Designing a minibinder against a Caenorhabditis C-type lectin domain-containing protein

Target sequence: MIKVFGSINTEDYISYVPEGGETCDQHCFEADYCILTVNNTSKCLELSHVARDNKFVIERGSSGSKVSFKVTLPDNNCPAFTDLNYTLTLSCGEVLSWKQTEFGWEWKQCRDGWKRFDRSDGVTVCMRTFREDIPYATAEANCKEIGAVLTGVASEEECQWIHEELVKCNPTNEYFCFWIDGRRQCPDCDKWTWMDGYTKGDGALNRTTNFYESFGGEDCLSLAWLPSLKPKTINDASCGAVANGYVCGYNLEFSKDILINNMAKS

Starting binder: GALEELEEVLRYIERYGADMEVANRAVRLAREVSKSEYKEEAIRALKEAHSKLVGKDAFLAWYMKMLIREVRK

The predicted pose of the binder on its target:
């Protein structure tokens, strides 16, 4: 447990009355559901990792109010209070993070039903697959309508997860492909740009099909599973053709309150 | 022969699409043709099938290009 001077504004507290001289910190540390506690005179206010809100903000203050939040520490280490981020590994293996901001600490998780990926470059992406037979432009618009974009892929792990979703959508052994992000940089070249605003690197693109036989106009990317030829492959396709689904994503940003207000587009 | 069977399977795919069974048959035929004197004729047929699918079906159009690679092996 790490203690900071601050406050959190939420209605999702669980109230707990301590027993037998235990502290709020001791109870929260031992309770698998608990990620944060505040001592409120005669009771503990606790937050659960299953709380309905997808974002909590601990505002840094100079008052006597204290917030204790749960972290997973490496063996034999005390964290420095100058550390920018703290993590909590849940019993299910899921990793949650508290990010230090200009005004305090921020915790976020993906929207319900979205898969989390924590990339090595520090970007956290939330992804969700959708089943619909549509061209690229429609898939792109559908992602934007729900506050997301067609997502780029940065690793074999991400491609593997998307392939697993393809298999779930194909109980009858039909071949499927899902639109992903990507723009061909030059006519008929093997150079691609991620347009999602957060995907970096080309590590996953080395699974792209060979384009030396491009017939022109195949400027979009999809991800298909074909176990008999080349499983887990990214392929080029005409943006006007129909694919069987698409993958939306968004960057799980830890942001200032000012940035959140600007994204709400007042 | 194998070329004629491949061309028949390609006409089927253009009209009805492909399931796993039809797609696996196309792969086997492509590999058989790659060992024959009809290699270039098969590539031409696959390019023609690709041109008919490229604006319609993202997976099948890509699959035609993968079959060309199988023939060239």
């Amino acid at each position: 447990m790490i203690k900071v001077f601050g406050s959190i504004n939420t209605e999702d507290y669980i109230s707990y009355v301590p027993e037998g001289g235990e502290t709020c910190d001791q109870h929260c540390f031992e309770a698998d559901y608990c990620i944060l506690t505040v001592n409120n005179t005669s009771k503990c206010l606790e937050l659960s990792h299953v709380a309905r809100d997808n974002k909590f903000v601990i505002e840094r203050g100079s008052s006597g109010s204290k917030v204790s939040f749960k972290v997973t520490l490496p063996d034999n280490n005390c964290p420095a209070f100058t550390d920018l981020n703290y993590t909590l590994t849940l019993s299910c293996g899921e990793v949650l993070s508290w990010k230090q901001t200009e005004f305090g600490w921020e915790w976020k998780q993906c929207r319900d039903g979205w898969k989390r990926f924590d990339r090595s470059d520090g970007v956290t992406v939330c992804m969700r697959t959708f089943r619909e037979d549509i061209p690229y432009a429609t898939a792109e618009a559908n992602c934007k309508e729900i506050g997301a974009v067609l997502t780029g892929v940065a690793s074999e792990e991400e491609c593997q997860w998307i392939h697993e979703e393809l298999v779930k959508c194909n109980p009858t052994n039909e071949y499927f492909c899902f639109w992903i992000d990507g723009r061909r940089q030059c006519p008929d070249c093997d150079k691609w740009t991620w347009m999602d605003g957060y995907t970096k690197g080309d590590g996953a693109l080395n699974r792209t099909t060979n384009f030396y036989e491009s017939f022109g106009g195949e400027d979009c990317l999809s991800l298909a599973w074909l176990p008999s030829l080349k499983p887990k492959t990214i392929n080029d396709a005409s943006c006007g053709a129909v694919a069987n689904g698409y993958v939306c994503g968004y960057n799980l940003e830890f942001s200032k309150d000012i940035l959140i207000n600007n994204m709400a587009k007042s | 022969g194998a070329l004629e069977e491949l061309e028949e399977v390609l006409r089927y795919i253009e009209r009805y699409g492909a399931d796993m069974e039809v797609a696996n048959r196309a792969v086997r035929l492509a590999r058989e043709v790659s060992k024959s004197e009809y290699k270039e004729e098969a590539i031409r047929a696959l390019k023609e099938a690709h041109s008919k699918l490229v604006g319609k079906d993202a997976f099948l159009a890509w699959y035609m290009k993968m079959l060309i690679r199988e023939v060239r092996k």

None of these binders has been made or assayed, so every structure and every effect on binding is a prediction.

1. V54I/K65A is expected to reduce affinity sharply relative to the starting binder, which serves as the template. There, V54 in helix 3 rests against target E218, and K65 in helix 4 forms salt bridges with target E218 and D236. The variant has no reliable bound model. Alanine cannot pair with those acids, a plausible cause, though the bulkier isoleucine may contribute.

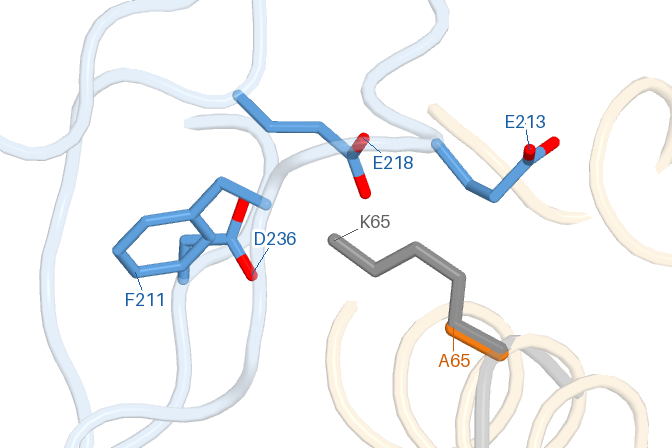
K65A, laid onto the template's pose near target F211, E213, E218 and D236, with the old side chain gray, the new one orange and target residues blue. Throughout, dashed lines are the polar contacts of just the one model drawn; the text goes by what most predictions agree on, which may be fewer bonds.

2. M66E leaves predicted affinity about the same. This helix 4 side chain trades contact with target K230 for L229, while binder K65 gains target F211 and binder F59 loses A224. Methionine seems dispensable here, but the template keeps it.

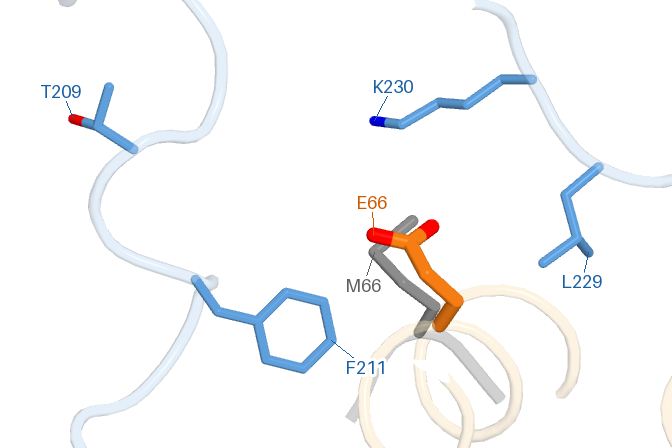
M66E with target T209, F211, L229 and K230.

3. D19S performs on a par with the template in silico and is not adopted. The loop aspartate only grazes target Y175, and serine brushes N173 and Y175 just as lightly, so the charge probably contributes little.

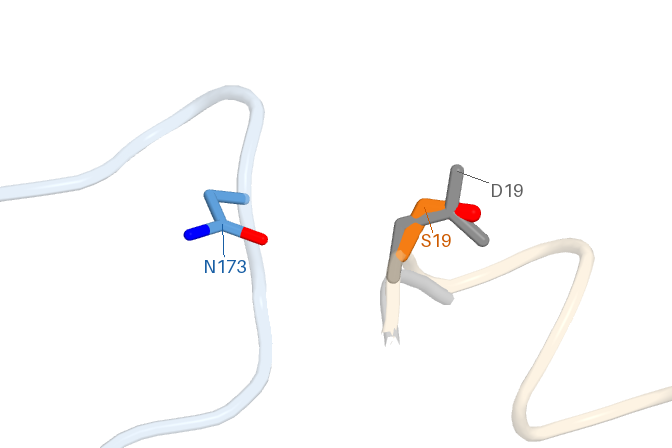
D19S with target N173.

4. With F59Y, predicted affinity is lower. F59, in helix 4, lies against a largely nonpolar patch of target Y175, C177, A224 and L226. Tyrosine gains F176 but loses L226. Its hydroxyl may be hard to accommodate there, and the template retains phenylalanine.

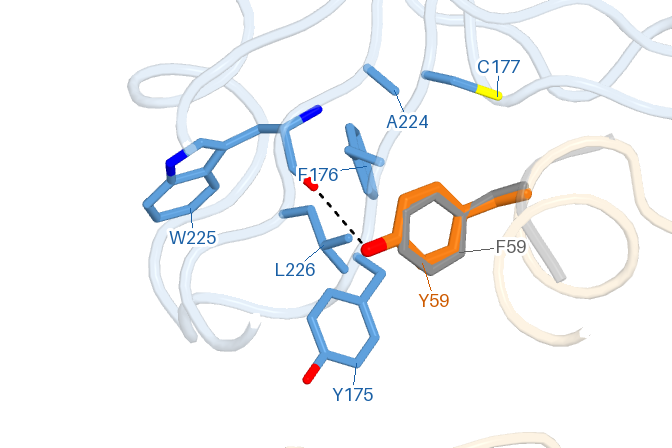
F59Y with target Y175, F176, C177, A224 and L226.

5. H50L/I68Y underperforms badly in silico. In the template, H50 in helix 3 and I68 in helix 4 both touch target F215, and H50 also hydrogen-bonds to target E218. The variant cannot be placed on the target with confidence. Leucine forfeits the hydrogen bond and tyrosine may crowd F215, but their effects cannot be separated.

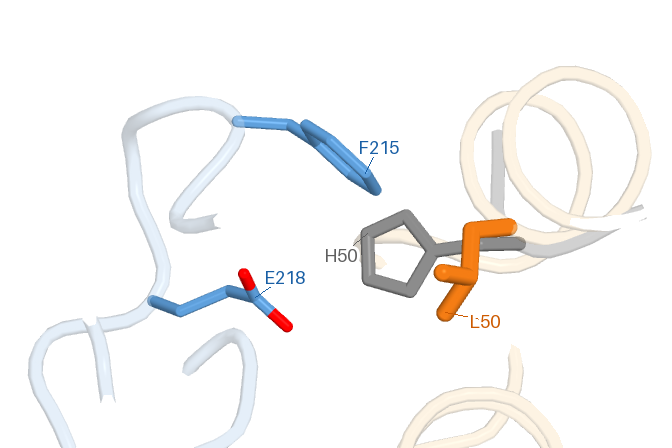
H50L, laid onto the template's pose beside target F215 and E218.

6. For E37G/M66E, predicted affinity is essentially unchanged. Loop position 37 makes no lasting target contact with either residue. E66 again exchanges target K230 for L229, and this time hydrogen-bonds to T209 and N210. Such bonds may barely repay the cost of shedding water, and the template stands.

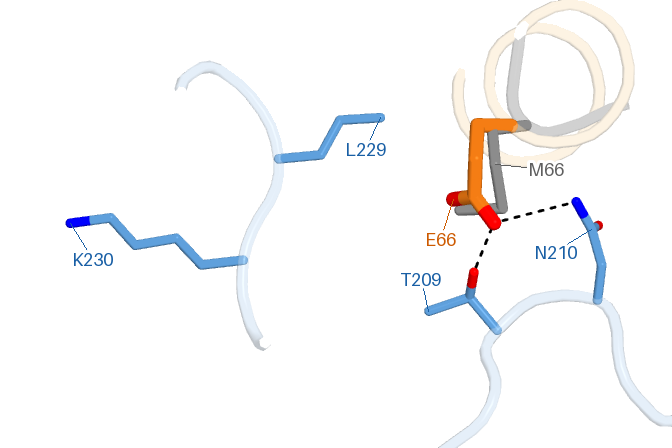
M66E with target T209, N210, L229 and K230.

7. F59L/K65L is expected to reduce affinity greatly, and no dependable complex emerges. These helix 4 replacements remove both the ring that covers target Y175, C177, A224 and L226 and the charge that pairs with target E218 and D236. Both variants lacking K65 fare very poorly, which suggests the lysine matters, although each carries a second replacement.

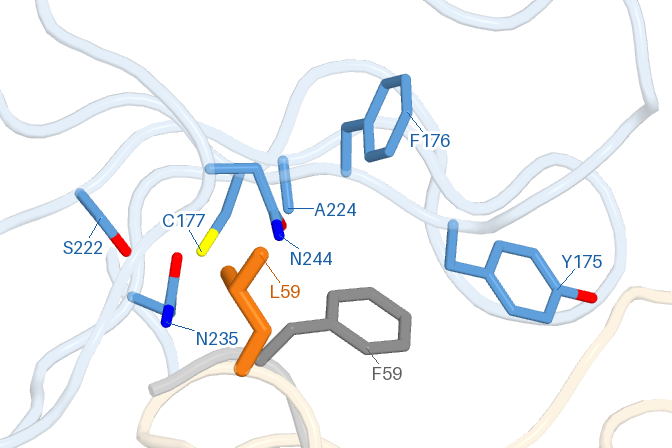
F59L, laid onto the template's pose near target Y175, F176, C177 and A224.

8. Predicted affinity is far lower for N24W/K56M, whose binding mode is left unresolved. N24, in helix 2, hydrogen-bonds to target S228, a role that bulky tryptophan is unlikely to fill. Loop residue K56 bonds to target V242 backbone to backbone, which methionine could in principle preserve. Suspicion therefore leans toward N24W, without a variant to isolate it.

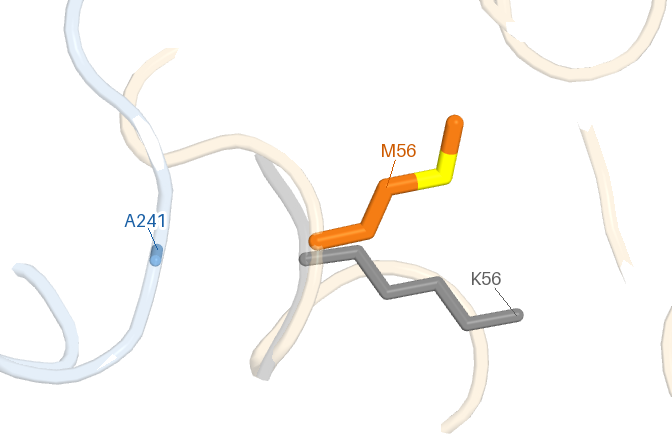
K56M with target A241.

9. Y63L outperforms the template in silico. Tyrosine at this helix 4 position leans on target L226, whereas leucine only skims L226 and L229. Nearby, binder A23 now reaches target L226, binder W62 meets W225, and binder R31 hydrogen-bonds to the backbone of S228, while binder F59 loses A224. The smaller side chain may let its neighbors settle closer to the target. This variant becomes the template.

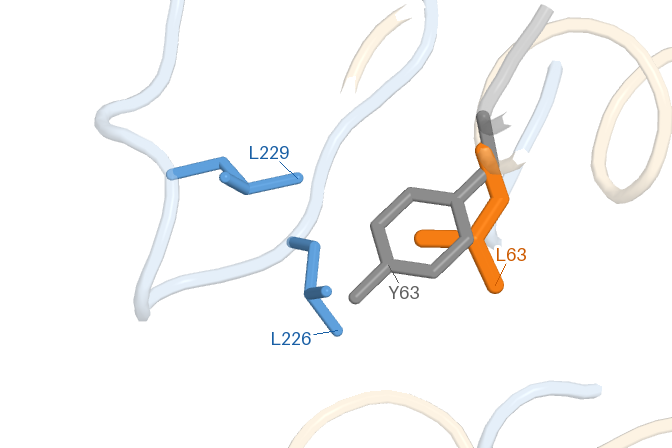
Y63L with target L226 and L229.

10. V54H has no appreciable effect on predicted affinity. Valine in helix 3 touches target E218, while histidine contacts G217 and S238 instead. The exchange appears even, suggesting some latitude at this position, and valine stays.

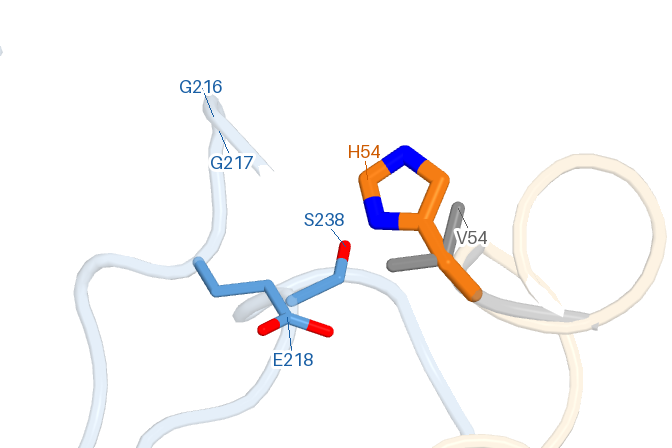
V54H with target G216, G217, E218 and S238.

11. H50F/R69N roughly matches the template in silico and is set aside. Phenylalanine in helix 3 touches target F215 and E218 but lacks histidine's hydrogen bond to E218. In helix 4, asparagine gives up arginine's bond to the backbone of target T209 and finds no stable partner. Neither bond seems essential, so the lost histidine bond alone is unlikely to explain variant 5.

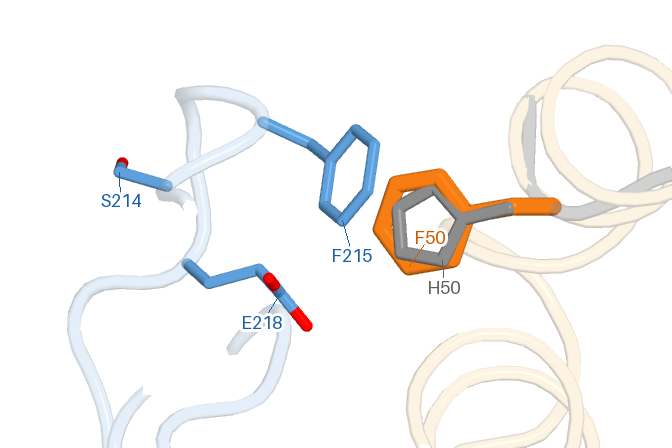
H50F with target S214, F215 and E218.

12. A18P/A23L is expected to enhance affinity. Loop residue A18 has no persistent target contact, but proline sits against target Y175. In helix 2, leucine keeps alanine's contact with target L226 and extends to Y175 as well. Together they probably bury more of this nonpolar surface, and proline may also stiffen the loop, though their shares are unknown. Both enter the template.

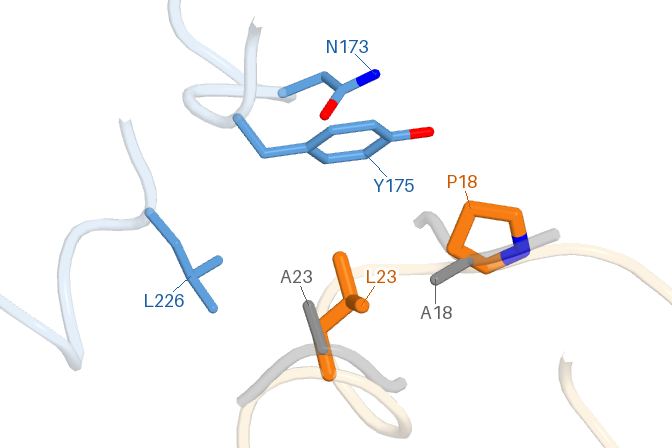
A18P/A23L with target N173, Y175 and L226.

13. Predicted affinity holds about level with E7R/E37G, and the template is unchanged. Position 7 in helix 1 and loop position 37 have no sustained target contact before or after, which probably explains the tolerance. Binder K47 loses contact with target F215 at no evident cost.

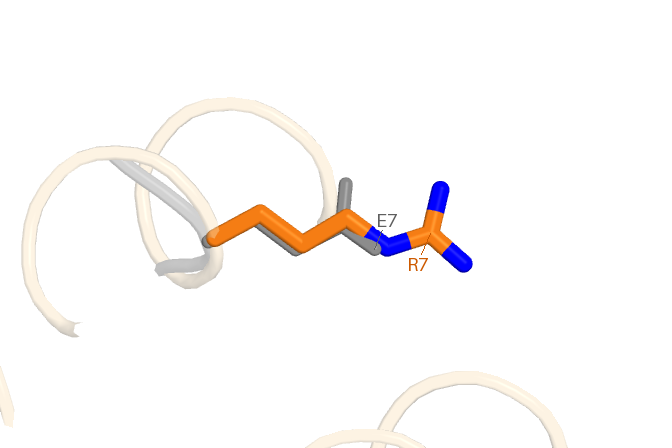
E7R, with no target residue close enough to be drawn.

14. On the current template, M66E is neutral in silico. Methionine and glutamate both touch target L229 from helix 4, so the contact apparently needs only the nonpolar stem of a side chain. Methionine remains.

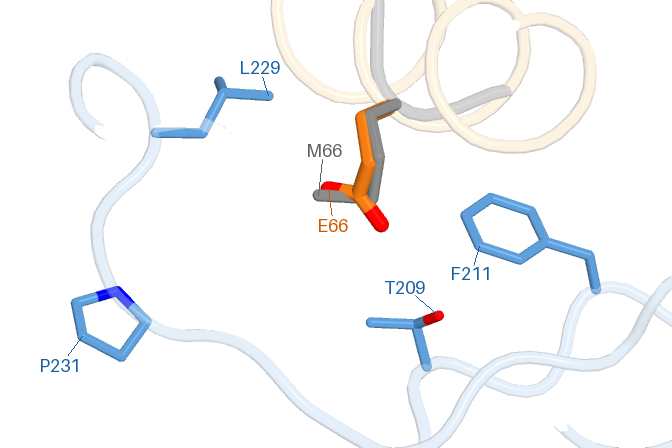
M66E with target T209, F211, L229 and P231.

15. N24T/I68D is expected to reduce affinity severely. Threonine in helix 2 loses asparagine's hydrogen bond to target S228. Aspartate in helix 4 still touches target F215, but sets a charge against a ring that isoleucine suits better. The binder shifts: its P18 leaves target Y175, its M20 trades Y175 and L226 for S228, and its H50 and V54 gain contact with E218 and G217, respectively. Either replacement could be responsible, and neither is kept.

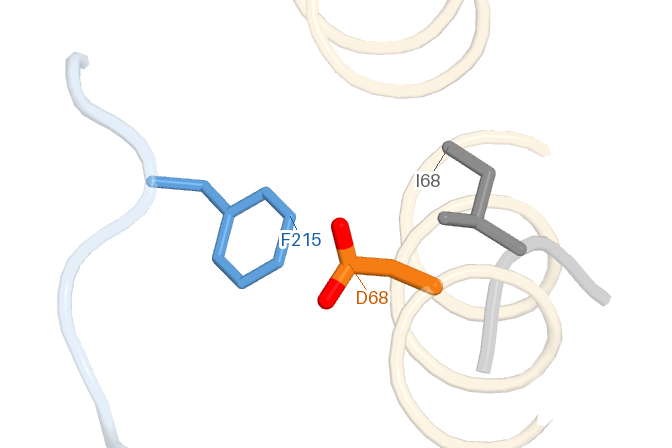
I68D with target F215.

16. With F59K, predicted affinity is much lower. Phenylalanine in helix 4 contacts target Y175, F176 and C177, of which lysine retains only Y175. Binder L23 also loses target L226, and binder W62 loses L229. As with the tyrosine of variant 4, this patch seems to disfavor a polar tip, and a charged, flexible one especially.

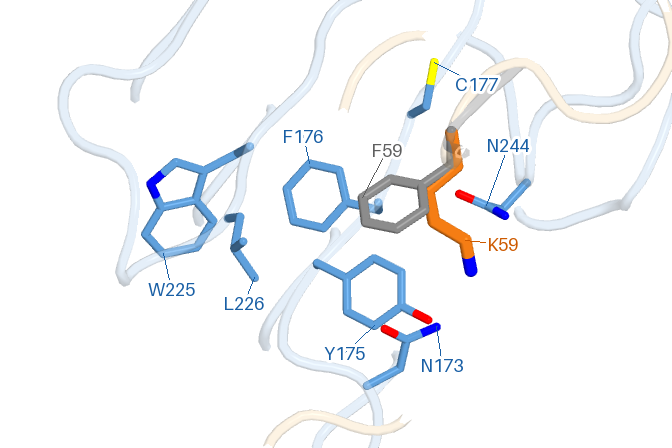
F59K with target Y175, F176, C177 and L226.

The best design is the template from variant 12, carrying A18P/A23L/Y63L. It far outperforms the starting binder in silico, and its interface is modelled with confidence.

Final binder: GALEELEEVLRYIERYGPDMEVLNRAVRLAREVSKSEYKEEAIRALKEAHSKLVGKDAFLAWLMKMLIREVRK

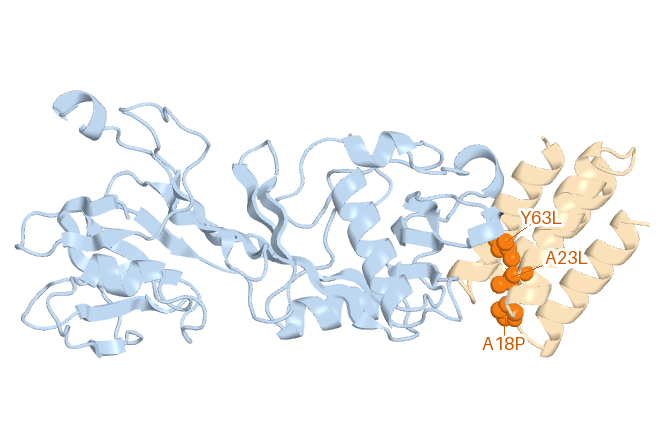
The final complex, with the target pale blue, the binder pale orange and side chains that differ from the start as orange spheres.

The predictions favor broad nonpolar coverage of target Y175, L226 and their neighbors. Phenylalanine is the best residue tried at binder position 59, supported by proline at 18 and leucine at 23, with leucine preferred over tyrosine at 63. Binder W62 spans target A224, W225, L226, L229 and N235, while binder A58 touches W179 and A243 and joins K56 in backbone bonds to V242. Neither W62 nor A58 is varied, so their importance is inferred from structure alone.

Around target F215, E218 and D236, the models favor a positive side chain at binder position 65, an aliphatic one at 68 and a ring at 50, where histidine and phenylalanine both appear acceptable. Beside target S228, they favor the hydrogen-bonding binder N24, with R31 reaching the target backbone. The evidence for 24, 50, 65 and 68 comes from paired replacements and is correspondingly less certain.

The clearest thing to avoid, by these predictions, is a polar or charged group at binder position 59. Removing K65 or N24, or placing tyrosine or aspartate at 68, also looks risky. Binder positions 7, 19, 37, 54, 66 and 69 each accept a replacement with little predicted effect.